Design review of an antibody Fv against a HigA antidote protein

A phenylalanine on a target helix, met by two leucines of the starting antibody, is the landmark of this site. The target is a HigA family addiction module antidote protein from Alphaproteobacteria, possibly a single domain of it.

Target sequence: MPRTRTHPGEVLREEFMKPLNLSANALALALRVPATRIGDIIRTEKPRAVTADTAIRLARYFGTSPEFWLNLQSAYDLSCTLADRGAAIERDVRPRKEVAA

Starting design: VH: EVQLVESGGGLVQPGGSLRLSCAASGFTISDYAMHWVRQAPGKGLEWVASIYPSLGWIYYADSVKGRFTISADTSKNTAYLQMNSLRAEDTAVYYCARDGPGDAIGYWGQGTLVTVSS VL: DIQMTQSPSSLSASVGDRVTITCRASQSILGNLAWYQQKPGKAPKLLIYSASSLESGVPSRFSGSRSGTDFTLTISSLQPEDFATYYCQQHLLARRTFGQGTKVEIK

Structure prediction before any mutation:
């Protein structure tokens, strides 16, 4: 049974915001983004994706790399897609055989 | 192959200045975070400064902030550490380093010795 | 800043021994922990990154593991070339921090 990976919004909420007692509104102000963007990213239902723009802002503010956030998002997206469509993709797309070395 | 060659170390009096260079080859310096890490004689490793050239982000250890300046010259593929107001506790081997896999520091130079003594 | 506390500060061991070194972070770094080996007069060498990923060219007798904020470097069967000082380093934040080091000496 495939497992979905942790969304970067959960990591942001649980590992960064909660320990710092940092509200979504306070973070949005610091990042110069709408408060609804942060709320949408950290919510448990249908979390909004972290884009490159948001990843750079988070990295600047918290002192991580932008890739830290983007890699979490990519792992989440890949896990979700494999769970939803992995079997169909495997059936529908054949590996390119006989590729010359 | 990735290579980092530090230069510019030497003996300097307290309050003096010194500029370290780190010549990079085998990669383009603007594509990677670059670091300076020092090690006092018989002591452990201490991170000093980092530069992320493509982003323009720079970070310093509290012990050197305001006295040291990290920079990069893309045209020369070289990173620098300008050290001002040197103190005896700055005596160390200074390593230049580049990020590797997972954002861990992956490549190190051979180090250059800085001795601050009156 | 994130404090990295290594233990032990030194140990003595014989060739063939299983050696473990631990490192504790003062706050969550997730899996962003690297291990370095340093021999006298030489630059550090990356062994493990991201807690458990083995760097290319590093012997399989080296392994890393994580439990919460506690990290372990294990050498399954110590070899003569493994006598060195080992450092952990957190790589979550750009403001990197190292453990104080663990010297592994011949018994």
């Amino acid at each position: 049974m495939p497992r979905t990976r942790t969304h970067p919004g959960e990591v942001l909420r649980e590992e960064f915001m909660k320990p710092l007692n940092l509200s979504a509104n306070a973070l949005a102000l610091a990042l110069r983004v709408p408060a609804t963007r942060i709320g949408d990213i950290i919510r448990t239902e249908k979390p909004r994706a972290v884009t490159a723009d948001t990843a750079i802002r988070l990295a600047r503010y918290f002192g991580t790399s932008p890739e830290f956030w983007l890699n979490l998002q990519s792992a989440y997206d890949l896990s979700c897609t494999l769970a939803d469509r992995g079997a169909a993709i495997e059936r529908d797309v054949r590996p390119r055989k006989e590729v010359a070395a | 192959e990735v290579q980092l060659v530090e230069s510019g170390g030497g003996l300097v009096q307290p309050g003096g200045s010194l500029r370290l260079s780190c010549a990079a080859s085998g990669f383009t310096i603007s594509d990677y975070a670059m670091h300076w890490v020092r090690q006092a004689p018989g002591k452990g490793l201490e991170w000093v400064a980092s530069i992320y050239p493509s982003l323009g982000w720079i970070y310093y250890a509290d012990s050197v902030k305001g006295r040291f300046t990290i920079s990069a010259d893309t045209s020369k593929n070289t990173a620098y550490l300008q050290m001002n107001s040197l103190r005896a506790e700055d005596t160390a081997v200074y390593y230049c380093a580049r990020d590797g896999p997972g954002d861990a520091i992956g490549y190190w130079g051979q180090g250059t010795l800085v001795t601050v003594s009156s | 800043d994130i404090q990295m506390t290594q233990s032990p500060s030194s140990l003595s061991a014989s060739v063939g021994d299983r050696v473990t070194i631990t490192c504790r972070a003062s706050q969550s770094i997730l899996g962003n922990l690297a291990w370095y080996q340093q021999k006298p007069g030489k630059a550090p060498k990356l062994l493990i990154y991201s807690a458990s990923s083995l760097e290319s060219g590093v012997p399989s007798r080296f392994s890393g593991s994580r439990s919460g904020t506690d990290f372990t470097l294990t050498i399954s069967s110590l070899q003569p070339e493994d006598f060195a000082t080992y450092y952990c380093q957190q790589h979550l934040l750009a403001r990197r921090t190292f453990g104080q080091g663990t010297k592994v000496e011949i018994k």

Every structure here is modelled, and every binding outcome is predicted from it rather than measured. Numbering is sequential along each chain, not by an antibody scheme. Binder residues are marked VH or VL.

At the start, VL Leu30 and VL Leu92 share that phenylalanine, target Phe68, while VH Leu55 and VH Trp57 lie against target Pro66. Hydrogen bonds join VL Ser28 to target Glu15, VH Asp103 to target Ser65, and the backbones of VL Ala94 and target Gly63. Each candidate is made from the parent sequence, the best design so far, and compared with it.

Candidate 1. VH Trp57→Glu replaces a CDR-H2 ring that rests on target Ile56, Ala59, Arg60 and Pro66. Placed in the parent sequence, it shifts predicted binding sharply for the worse. No reliable pose emerges. Glutamate could in principle pair with target Arg60, but probably cannot replace the indole's broad nonpolar face.

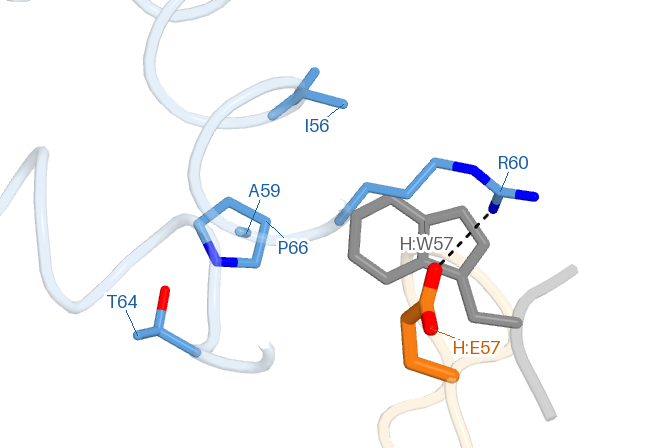
VH Trp57→Glu beside target Ile56, Ala59, Arg60 and Pro66, with the old side chain gray, the new one orange and target residues blue. Here and below, any dashes link polar atoms that lie close in one sampled model; the description keeps to bonds found in a majority of the models.

Candidate 2. VL Leu30→Ile alters a CDR-L1 residue touching target Glu15 and Phe68. The computed verdict on binding is favorable, and the mutation is carried forward. Isoleucine stays against target Glu15 and trades Phe68 for Phe16. Since the two side chains are isomers, the gain likely comes from shape.

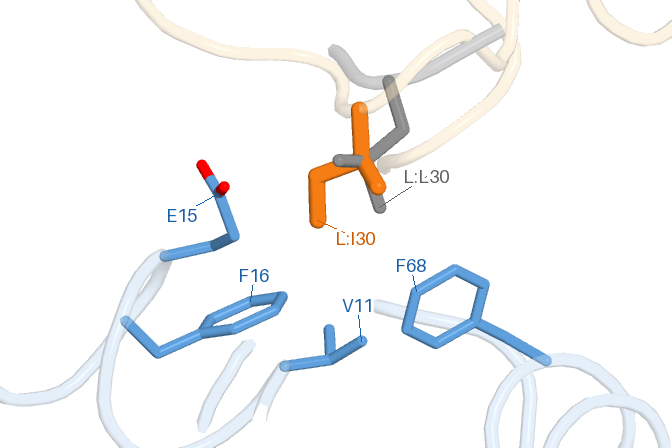
VL Leu30→Ile among target Val11, Glu15, Phe16 and Phe68.

Candidate 3. VH Asp103→Lys, VL Ser28→Tyr and VL Leu92→Thr come together. The CDR-H3 aspartate hydrogen-bonds to target Ser65 near the like-charged Glu67, the CDR-L1 serine bonds to target Glu15, and the CDR-L3 leucine contacts target Phe16, Thr64 and Phe68. Modelled binding drops steeply, and the complex cannot be placed with confidence. Lost hydrogen bonds or packing may outweigh any relief of charge repulsion, but no single mutation can be blamed.

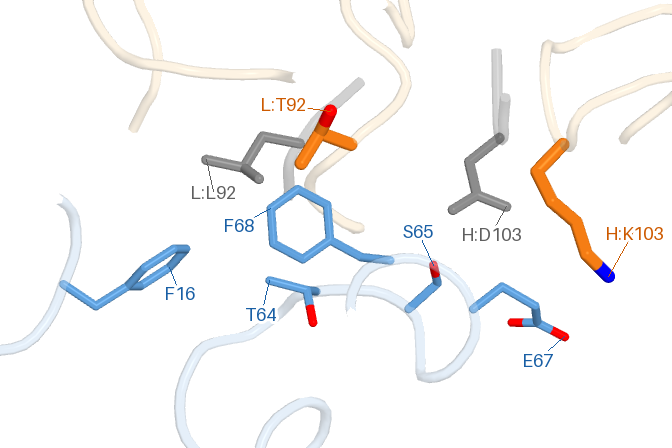
VL Leu92→Thr and VH Asp103→Lys with target Phe16, Thr64, Ser65, Glu67 and Phe68.

Candidate 4. VL Leu92→Asn changes only the leucine lying against target Phe16, Thr64 and Phe68. This mutation strongly disfavors predicted binding and leaves the pose uncertain. Asparagine is close to leucine in size, but its polar amide is probably a poor partner for two aromatic rings.

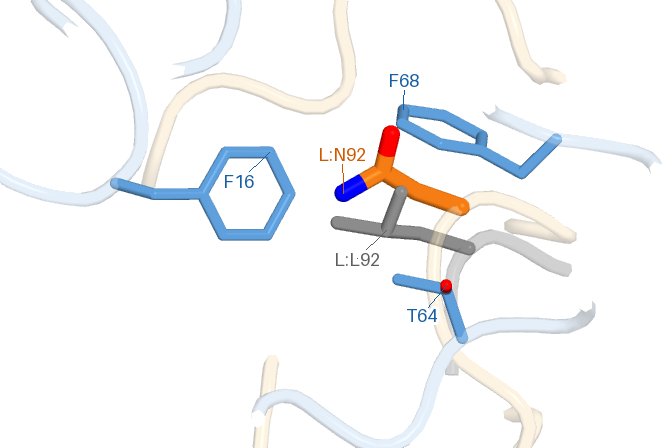
VL Leu92→Asn beside target Phe16, Thr64 and Phe68.

Candidate 5. VL Ile30→Arg puts a positive charge where isoleucine touches target Glu15 and Phe16. Following the mutation, the complex is predicted to be less stable. Arginine forms a salt bridge with target Glu15 and reaches Val11 and Phe68, but gives up Phe16. The ion pair may not repay the cost of desolvating and ordering a long, charged side chain.

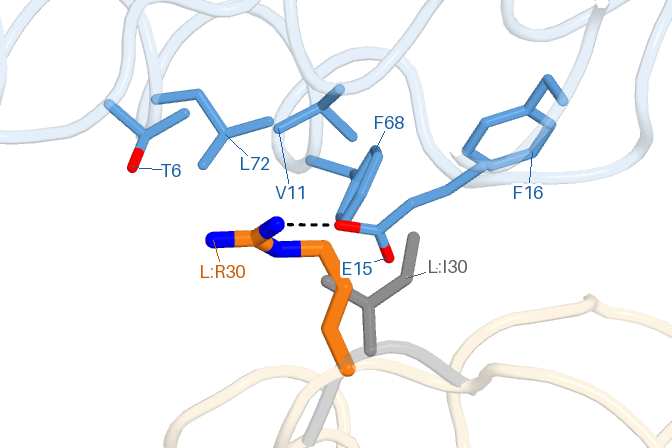
VL Ile30→Arg among target Val11, Glu15, Phe16 and Phe68.

Candidate 6. VH Trp57→Tyr offers a different aromatic ring to target Ile56, Ala59, Arg60 and Pro66, the patch tryptophan covers. Introduced into the binder, it severely compromises expected affinity. No dependable arrangement is found. With glutamate also failing here, the patch appears to need the indole's size and shape, beyond aromatic character alone.

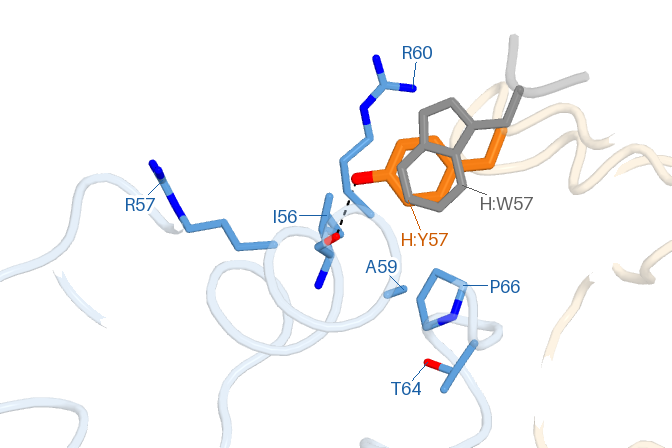
VH Trp57→Tyr beside target Ile56, Ala59, Arg60 and Pro66.

Candidate 7. VL Ser28→Asn, VL Asn32→His and VL Leu92→Val alter, respectively, the hydrogen-bond partner of target Glu15, a CDR-L1 contact with target Phe68, and the leucine on target Phe16, Thr64 and Phe68. Together they shift predicted binding very unfavorably, with no trustworthy pose. Valine may be too short to reach both rings, although its effect cannot be separated from the others.

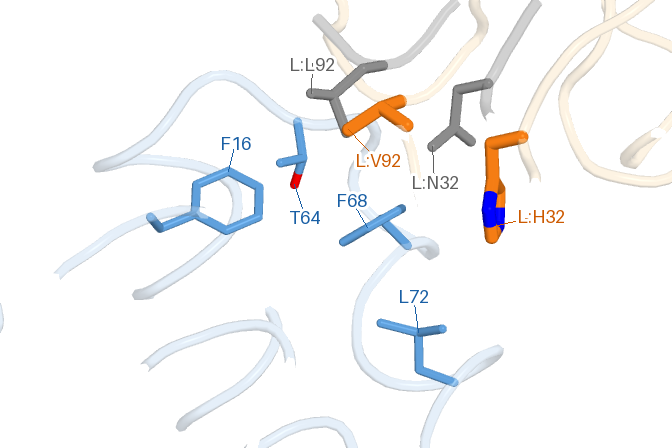
VL Leu92→Val and VL Asn32→His with target Phe16, Thr64, Phe68 and Leu72.

Candidate 8. VH Tyr52→Arg changes a CDR-H2 residue that has no consistent contact with the target. The prediction for binding is favorable, and the mutation joins the parent sequence. Arginine makes a salt bridge with target Glu67. Unlike the arginine at VL position 30, it adds an ion pair without surrendering an established contact, which plausibly explains the difference.

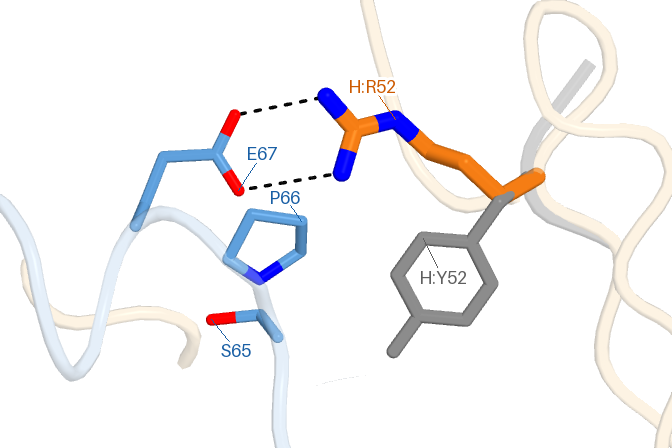
VH Tyr52→Arg beside target Ser65, Pro66 and Glu67.

Candidate 9. VH Arg52→Tyr, VL Ile30→Phe and VL Asn32→Tyr put aromatic rings in place of the arginine paired with target Glu67, the isoleucine on target Glu15 and Phe16, and the asparagine on target Phe68. Binding falls in the model. VL Phe30 adds target Val11 and Phe68 to that position's contacts, VL Tyr32 keeps target Phe68, and VL Leu93 now meets target Thr64. However, the salt bridge disappears, as do the hydrogen bonds from VH Asp103 and VL Ser28 and the contact between VH Trp57 and target Pro66. The extra packing seems not to cover these losses.

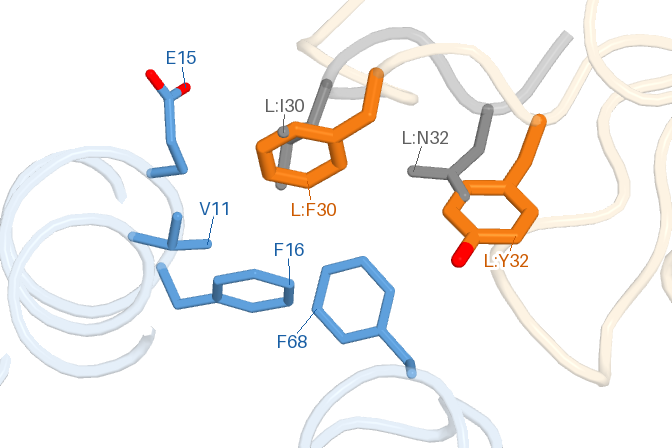
VL Ile30→Phe and VL Asn32→Tyr with target Val11, Glu15, Phe16 and Phe68.

Candidate 10. VH Leu55→Val shortens a CDR-H2 side chain resting on target Pro66. The change disfavors computed binding. Valine makes no lasting contact with the target, probably because it cannot reach the proline ring.

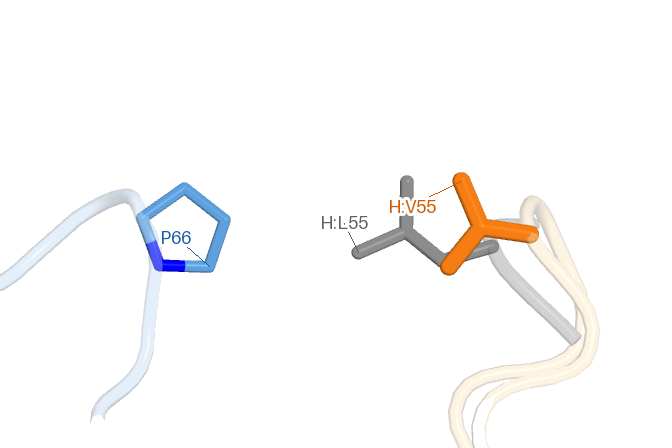
VH Leu55→Val beside target Pro66.

Candidate 11. VH Leu55→Ser puts a small polar residue at the same contact with target Pro66. After this mutation, the modelled complex is less stable. Serine also loses the contact, supporting the idea that this position needs nonpolar reach.

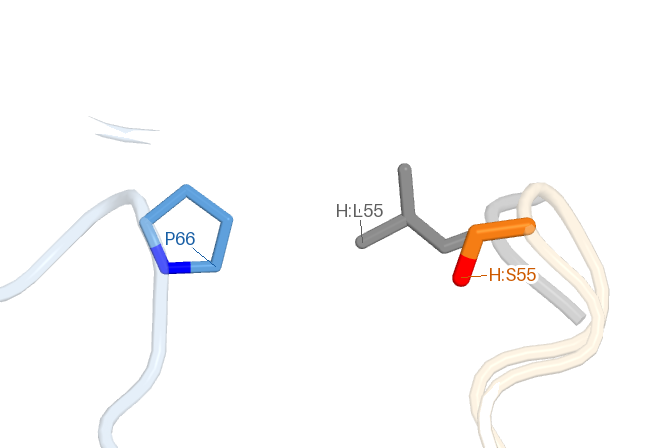
VH Leu55→Ser beside target Pro66.

Candidate 12. VH Leu55→Tyr replaces the leucine on target Pro66 with a larger, aromatic residue. Predicted affinity is compromised. Tyrosine still touches the proline, so the contacts do not explain the decline; leucine may simply fit better.

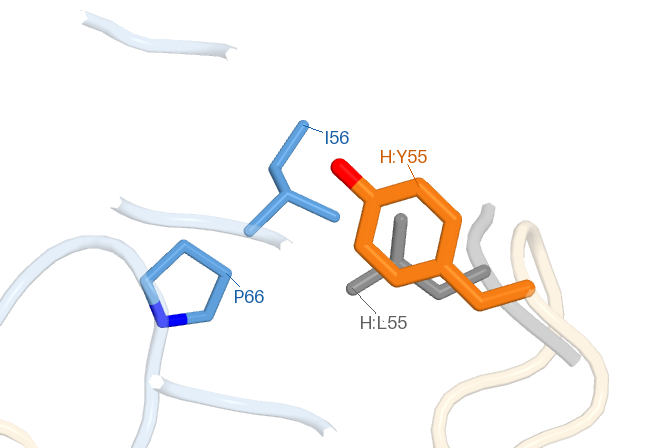
VH Leu55→Tyr with target Ile56 and Pro66.

Candidate 13. VL Ile30→Phe, now on its own, enlarges the residue touching target Glu15 and Phe16. In the parent sequence, it shifts predicted binding unfavorably. The ring keeps both contacts and adds target Val11 and Phe68, but VL Ser28 loses its bond to target Glu15 and VH Leu55 leaves target Pro66. Accommodating this ring may displace the Fv enough to disturb both chains.

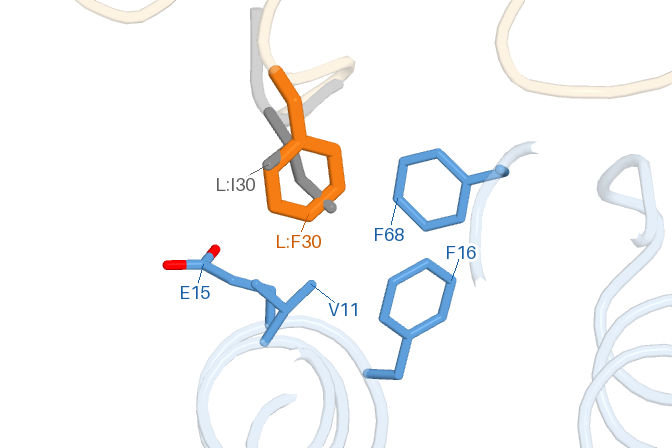
VL Ile30→Phe among target Val11, Glu15, Phe16 and Phe68.

Candidate 14. VL Leu92→Phe sets an aromatic ring where leucine meets target Phe16, Thr64 and Phe68. The computed effect on binding is strongly unfavorable, and no convincing pose results. Phenylalanine is hydrophobic but bulkier, so this result and the asparagine result suggest that both shape and nonpolar character matter.

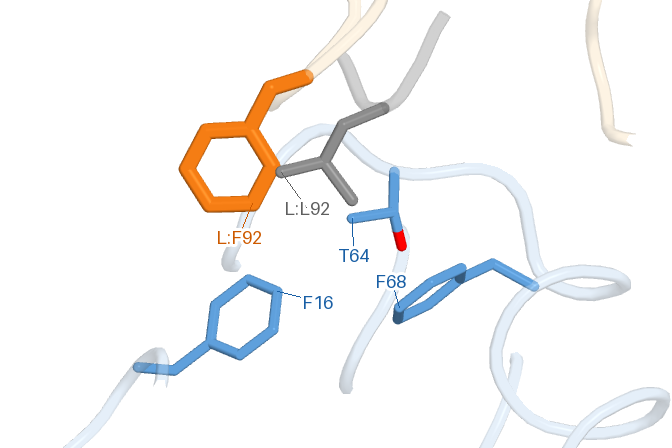
VL Leu92→Phe, overlaid on the parent's pose, with target Phe16, Thr64 and Phe68.

Candidate 15. VH Pro53→Ala, VL Ile30→His and VL Asn32→Gln change a CDR-H2 proline without a regular target contact, the isoleucine on target Glu15 and Phe16, and the asparagine on target Phe68. Modelled binding rises, and all three are kept. VL His30 lies against target Val11, Glu15 and Phe68 and hydrogen-bonds to that glutamate. VL Gln32 retains target Phe68, while VH Ala53 gains no steady contact. A compact polar ring may suit this partly acidic, partly nonpolar patch, but the credit belongs to the set.

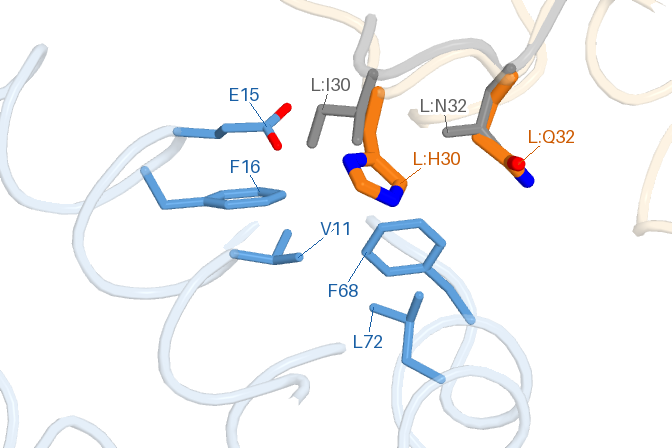
VL Ile30→His and VL Asn32→Gln with target Val11, Glu15, Phe16, Phe68 and Leu72.

Candidate 16. VH Tyr59→Lys replaces a CDR-H2 residue that only grazes target Gly63. Following the mutation, the complex is predicted to be far less stable, and its geometry is unresolved. So slight a contact does not explain the loss. The tyrosine may instead support the surrounding binder loops.

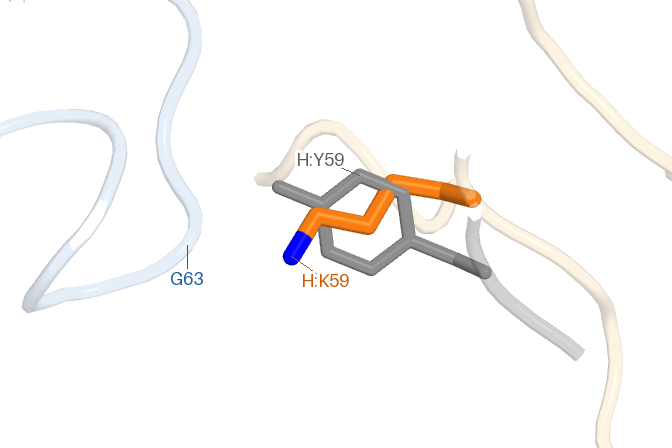
VH Tyr59→Lys beside target Gly63.

The best design overall is candidate 15, which differs from the start by VH Tyr52→Arg, VH Pro53→Ala, VL Leu30→His and VL Asn32→Gln. Its predicted binding is far better than the starting design's, and its interface is modelled with confidence.

Final design: VH: EVQLVESGGGLVQPGGSLRLSCAASGFTISDYAMHWVRQAPGKGLEWVASIRASLGWIYYADSVKGRFTISADTSKNTAYLQMNSLRAEDTAVYYCARDGPGDAIGYWGQGTLVTVSS VL: DIQMTQSPSSLSASVGDRVTITCRASQSIHGQLAWYQQKPGKAPKLLIYSASSLESGVPSRFSGSRSGTDFTLTISSLQPEDFATYYCQQHLLARRTFGQGTKVEIK

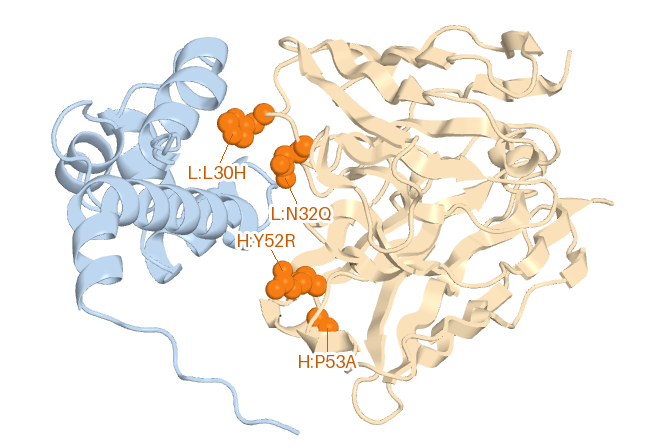
The whole final complex, with the target pale blue, the binder pale orange and side chains that differ from the start as orange spheres.

For this target, the predictions favor two closely fitted hydrophobic anchors: VH Trp57 across target Ile56, Ala59, Arg60 and Pro66, and VL Leu92 against target Phe16, Thr64 and Phe68. They also favor leucine at VH position 55 to reach target Pro66, arginine at VH position 52 to pair with target Glu67, and tyrosine over lysine at VH position 59. Near target Glu15 and Phe68, the preferred combination is VL His30 with VL Gln32, tested only alongside VH Ala53; isoleucine is the best single substitution tried at VL position 30. The best design retains the hydrogen bonds from VL Ser28, VH Asp103 and the VL Ala94 backbone, though none is tested in isolation.

The predictions argue against making either anchor polar, shrinking the tryptophan, resizing either leucine, or placing arginine or phenylalanine at VL position 30. An added contact or salt bridge should be weighed against what it displaces elsewhere in the interface.